The target is an Fe-S metabolism associated domain-containing protein from Clostridia.

Target sequence: MDEKYQTDICRAEKKYIDSLFRLQDPGSQCEYLLMLGMEKPPLDSLRADRYRIGGCRTAIWLRAEDRDGMVHFYSDSDSLLVRGVLSILEELYQARTPEIIKSHPMRFLNYISDDVIYPEIKENGLSKCYQILARM

Starting nanobody, numbered sequentially along the chain: QVQLQESGGGLVQPGGSLRLSCAASGFTDKNMLLSWVRQAPGEGREWVSSISVKNDETFYAKSVKGRFTIARDNVKNTLYLLMDSLKSDDTAVYYCAKKVLREGKFDTSWGQGTQVTVSS

The predicted pose of the binder on its target:
Amino acid sequence: MDEKYQTDICRAEKKYIDSLFRLQDPGSQCEYLLMLGMEKPPLDSLRADRYRIGGCRTAIWLRAEDRDGMVHFYSDSDSLLVRGVLSILEELYQARTPEIIKSHPMRFLNYISDDVIYPEIKENGLSKCYQILARM
Amino acid sequence: QVQLQESGGGLVQPGGSLRLSCAASGFTDKNMLLSWVRQAPGEGREWVSSISVKNDETFYAKSVKGRFTIARDNVKNTLYLLMDSLKSDDTAVYYCAKKVLREGKFDTSWGQGTQVTVSS
């Protein structure tokens, strides 16, 4: 059971890692993530304090639900760049069990320049989103 | 096709300031990224700064953060780069770029460049 899902999530993440590795300069990475963010629709109903990830200056909102043992979630940010990263999280982790999410931590963040996504956003925003999903 | 024209370059002493301008029609598309990129002699192009038209979110290379400011004037269709505390390492040709998101990828237009020289 887990081998198919591990292969699919690993393959999906590898696509992003390969793109980010090829785009090593901060400007190209910024363009790539902005492209992803521009194609993610905003979700204004999510922009409420109860969904806000605490401890991050950039606003990140996350609502996660358990549907029949699988995680379903919605995310948004006031930063188009961060929304690009959230679209990657949605592709990796949408409709997966918490066990599979926990066994596949985000590796792709290590390939994004700290000049593009600041360490504070990675640690206090995006990593918190992952932990919420993995602990459901 | 809209041509991008940079201006405002010149010779300046270290510690000085310059304002670069990039005039073009069509800076109103919300799926647009406006950028400054520079190239020193014998070097590749180095990204400097970008601004998203959708929400005016700004991005800076580490080498210029805190010293340079990107801004745009939607009424005049003009992109600016305000450069303060200039150093000799900032000497380069500065290019304006307009990137428009079309069918899932950016279509990029470049200007001809303007020379900035920082020398005592």

All structures and binding outcomes here are computed predictions, not laboratory measurements.

The first variant, F59W, changes a residue in the binder's CDR2 loop, where Phe59 lies against the target's Cys30, Leu34 and Leu81. Predicted binding is weaker than for the starting design, which remains the baseline. The variant cannot be placed reliably on the target, so its contacts are unknown. Tryptophan may be too broad for this hydrophobic patch.

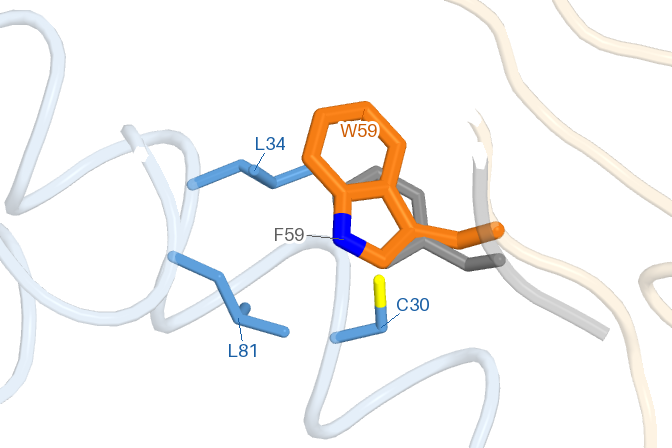
F59W beside target Cys30, Leu34 and Leu81, with the old side chain in gray, the new one in orange and the target's residues in blue. Each close-up shows one of several predicted models, with close polar atoms joined by dashes; the text counts only contacts that most of the models share.

N31F replaces a CDR1 asparagine that only grazes the target's Met38. The result is a predicted loss, with no dependable model of the complex. A phenylalanine at this edge may find too little surface to bury its ring.

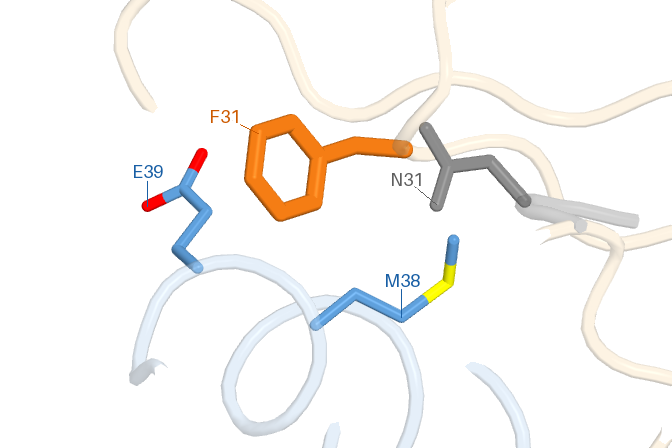
N31F with target Met38 and Glu39.

In N55W+E57T+F106R, three interface residues change together. The binder's Asn55 hydrogen bonds to the backbone of target Asp78 and touches Leu80. Its Glu57 hydrogen bonds to target Ser79 and the Leu80 backbone, while its Phe106, in CDR3, rests on target Glu31, Met35 and Met38. Predicted binding weakens, and the nanobody's position becomes uncertain. Lost hydrogen bonds or lost aromatic packing could each be responsible.

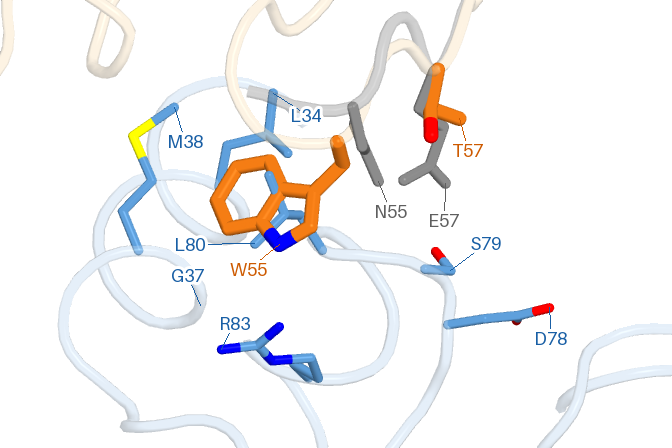
N55W and E57T, overlaid on the baseline pose, near target Asp78, Ser79 and Leu80.

G104A adds a methyl group to a CDR3 glycine that skims the target's Met35 and Glu39. Predicted binding is essentially unchanged, and the substitution is not kept. Alanine touches the same residues just as lightly, which suggests a peripheral position. Elsewhere, binder Asn55 loses its hydrogen bond to target Asp78, at no evident cost.

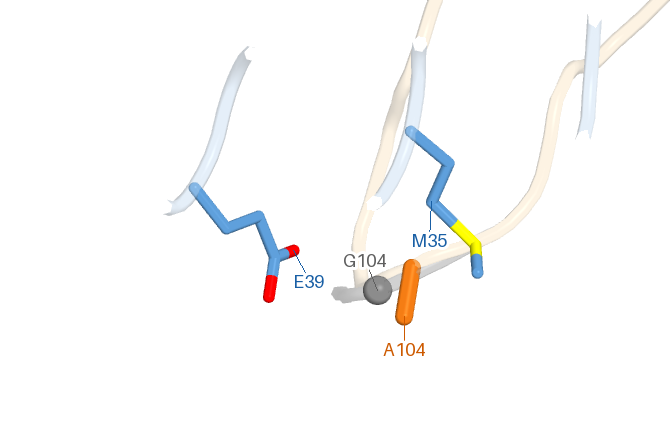
G104A with target Met35 and Glu39.

Also in CDR3, L101S replaces a leucine that sits against the target's Met35 and Met38. This brings a predicted loss. No reliable contacts emerge, but a small, polar serine probably cannot cover the two methionines as leucine does.

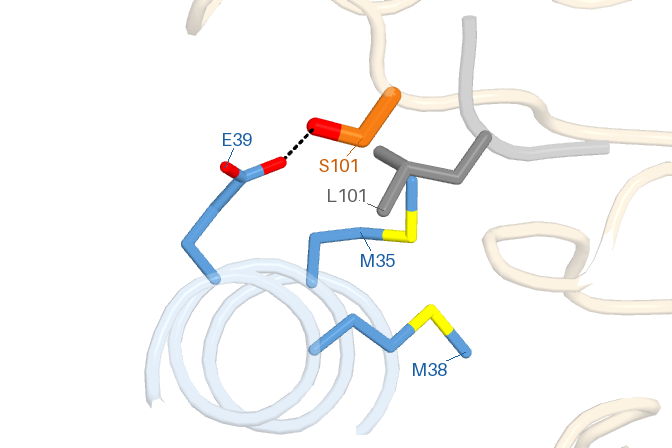
L101S beside target Met35, Met38 and Glu39.

L33W alters the CDR1 leucine that meets the target's Glu31 and Leu34. The variant is predicted to bind more weakly and has no well-defined placement. The target surface here is a helix, which may leave little room for a rigid indole ring.

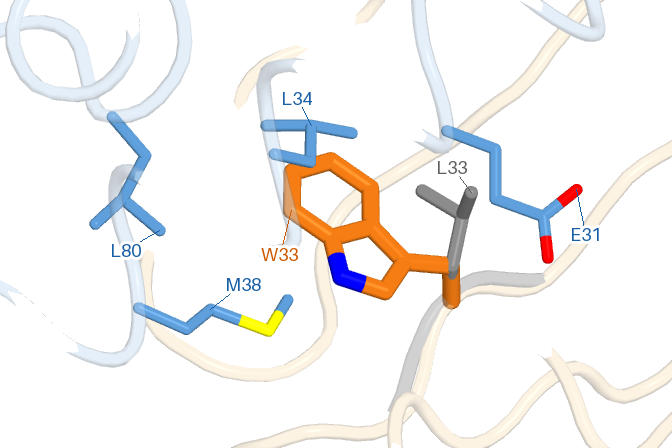
L33W, laid onto the baseline pose, among target Glu31, Leu34, Met38 and Leu80.

S52D+E57D+G104R changes the binder's Glu57, hydrogen bonded to target Ser79 and Leu80, along with two lightly engaged binder residues: Ser52, near target Leu80, and Gly104, near target Met35 and Glu39. A predicted loss follows, and the bound arrangement is unclear. Aspartate keeps glutamate's charge but is one carbon shorter, so it may miss the hydrogen bonds, although the two new charges could also matter.

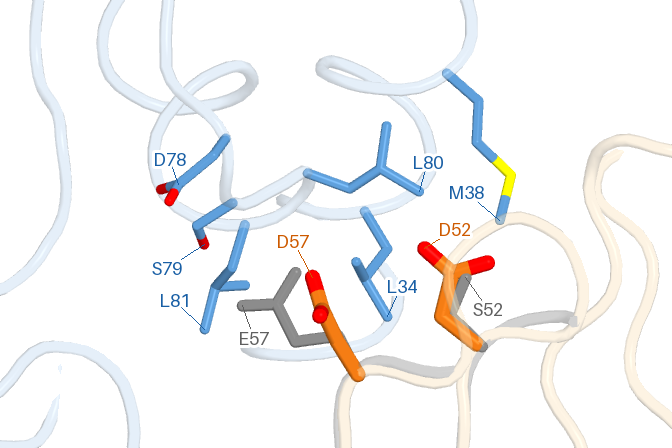
E57D and S52D, superimposed on the baseline pose, near target Ser79, Leu80 and Leu81.

L101Q returns to the binder leucine that covers target Met35 and Met38. Predicted binding is weaker, and the new contacts cannot be read. Glutamine has the length that serine lacks, so the two results together suggest that this position needs hydrophobic character.

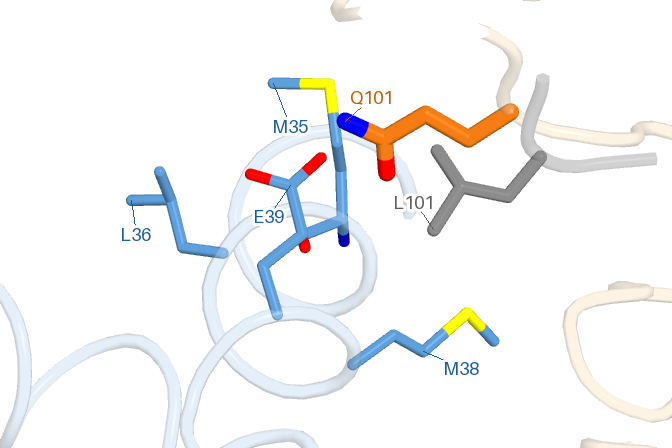
L101Q, overlaid on the baseline pose, with target Met35, Met38 and Glu39.

S52G+F59K+L101I spans two binder loops. Ser52 brushes target Leu80, Phe59 covers target Cys30, Leu34 and Leu81, and Leu101 meets the target's two methionines. The combination gives a predicted loss and no trustworthy complex. Putting a charged lysine on a hydrophobic patch is a plausible cause, but this variant does not isolate it.

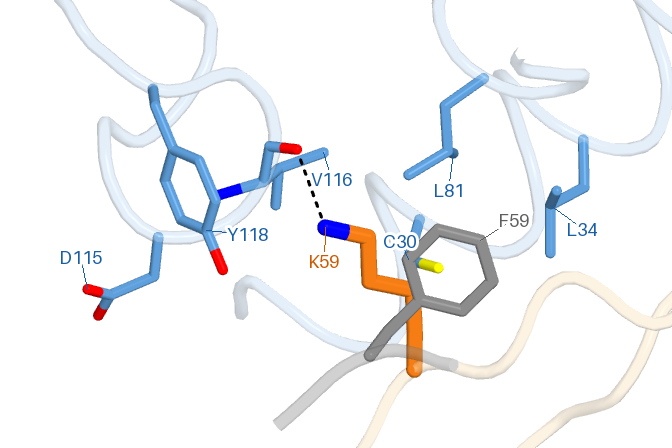
F59K with nearby target residues, including Cys30, Leu34 and Leu81.

L33I exchanges the binder leucine on target Glu31 and Leu34 for its isomer. The predicted gain is large, and this variant becomes the baseline. Ile33 keeps both contacts and also reaches target Met38. Isoleucine branches closer to the backbone, which apparently fits this face of the helix better. Shape can matter greatly even when size and polarity hardly change.

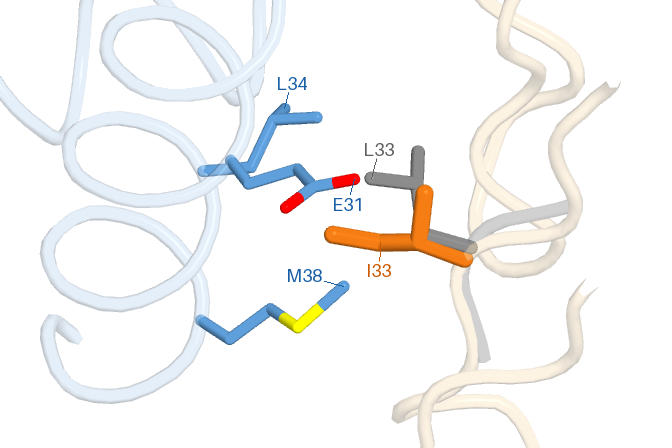
L33I against target Glu31, Leu34 and Met38.

F59M+F106L makes two aromatic binder residues aliphatic. In the baseline, Phe59 contacts target Cys30, Leu34 and Leu81, and Phe106 contacts target Glu31 and Met35. Predicted binding is weaker, so both phenylalanines stay. The binder's Met59 keeps the same partners, but its Leu106 no longer reaches target Met35. Elsewhere, binder Trp47 gains contact with target Cys30, binder Asn55 loses its bond to target Asp78, and binder Lys54 is no longer close to target Arg83. The rings probably pack more fully, though their separate contributions are unknown.

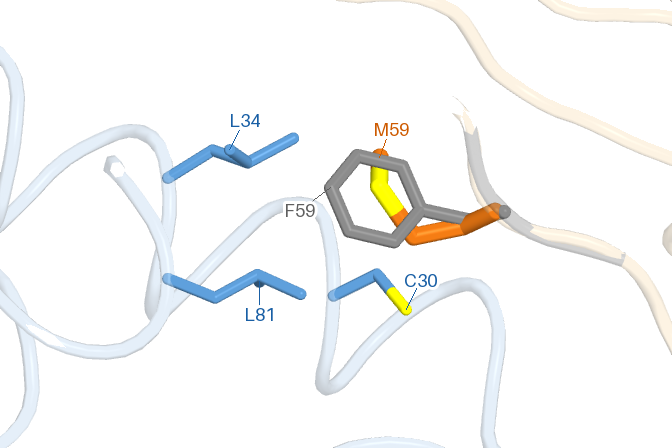
F59M beside target Cys30, Leu34 and Leu81.

N31R+M32T changes adjacent CDR1 residues, each in faint contact with target Met38. Predicted binding is stronger, and both substitutions join the baseline. The new residues touch that methionine just as faintly, so the contacts do not explain the result.

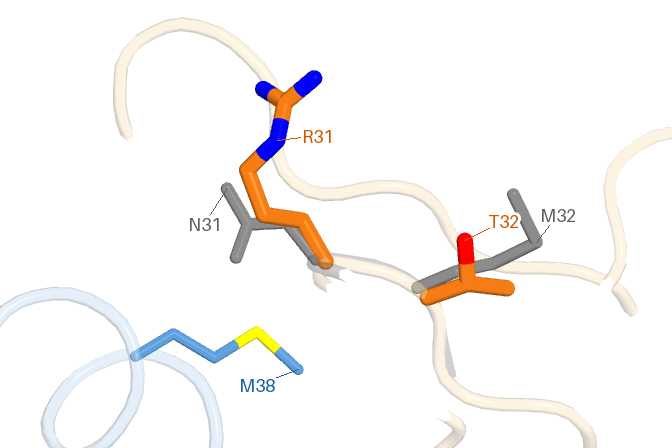
N31R and M32T near target Met38.

R31W+K99F+L101V replaces the binder's Arg31, at the fringe of target Met38, its Lys99, salt bridged to target Glu31, and its Leu101, on target Met35 and Met38. There is a large predicted loss, with no credible placement of the nanobody. Phenylalanine cannot pair with the glutamate's charge and valine has less reach than leucine, but any of the three substitutions may contribute.

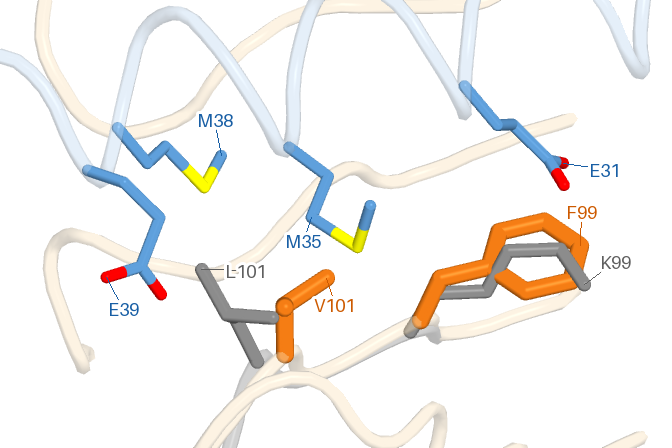
L101V and K99F, laid onto the baseline pose, with target Glu31, Met35, Met38 and Glu39.

I33L+N55K+E57S involves CDR1 and CDR2. In the baseline, binder Ile33 rests on target Glu31, Leu34 and Met38, binder Asn55 only grazes target Asp78 and Leu80, and binder Glu57 hydrogen bonds to target Ser79 and Leu80. Predicted binding is far weaker, and the interface is left undefined. Restoring leucine probably explains part of this, given the result for L33I alone, and serine may be too short to replace the glutamate.

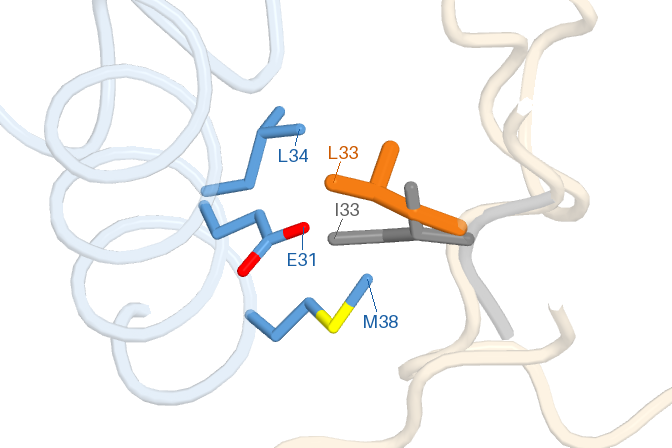
I33L, superimposed on the baseline pose, beside target Glu31, Leu34 and Met38.

S52T+K54E+E103G alters CDR2 and CDR3. Binder Ser52 lightly touches target Leu80, and binder Lys54 lies on that leucine, close to the like charge of target Arg83. Binder Glu103 has no consistent partner on the target. This variant shows a predicted gain and is carried forward. Thr52 now presses against target Leu34 and Leu80, while Glu54 keeps the Leu80 contact and forms a salt bridge with target Arg83. Gly103 still makes no lasting contact, though binder Leu101 now also reaches target Glu39. Turning repulsion into attraction and adding a methyl group beside two leucines may both help, but the credit cannot be divided.

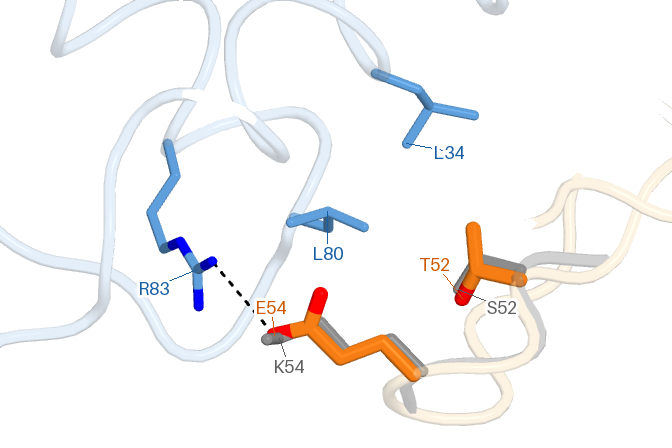
K54E and S52T with target Leu34, Leu80 and Arg83.

The best design overall carries N31R+M32T+L33I+S52T+K54E+E103G. Its interface is modelled with confidence, and its predicted binding is far stronger than that of the starting nanobody.

Final sequence: QVQLQESGGGLVQPGGSLRLSCAASGFTDKRTILSWVRQAPGEGREWVSSITVENDETFYAKSVKGRFTIARDNVKNTLYLLMDSLKSDDTAVYYCAKKVLRGGKFDTSWGQGTQVTVSS

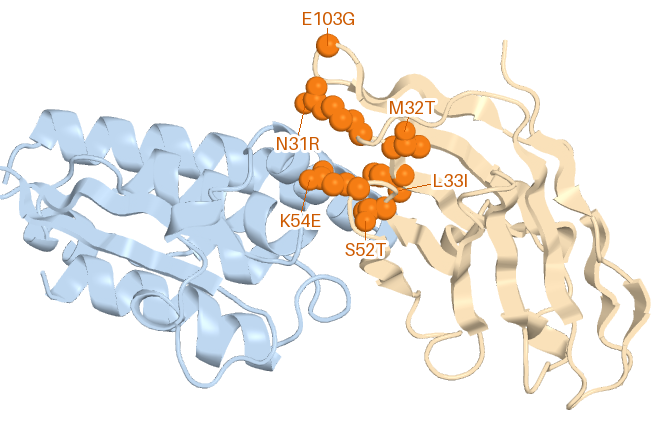
The whole final complex, with the target in pale blue, the binder in pale orange and the side chains that differ from the start as orange spheres.

Against this target, the predictions favor closely fitted hydrophobic side chains along the helix bearing Cys30, Leu34, Met35 and Met38. On the binder, that means isoleucine at 33, the clearest single preference, together with phenylalanine at 59 and leucine at 101. Phenylalanine at 106 also appears useful, although it is only ever changed alongside other residues.

Around that core, the predictions favor matched polar partners. Binder Lys99 pairs with target Glu31 and binder Glu54 with target Arg83, while the binder's Asn55 and Glu57 hydrogen bond to the target loop from Asp78 up to Leu80. In the final model, binder Thr52 adds packing and binder Arg31 hydrogen bonds to the backbone of target Met38. Support for these choices comes from combined substitutions, so it is less direct. The framework residues Trp47, Lys62 and Lys65 also meet the target, but are never varied.

The predictions disfavor tryptophan at binder positions 33 and 59, phenylalanine at 31, and polar residues at 101. More tentatively, they argue against shortening the binder's Glu57, removing the charge of its Lys99, or placing a positive charge on the target's hydrophobic patch or beside its Arg83.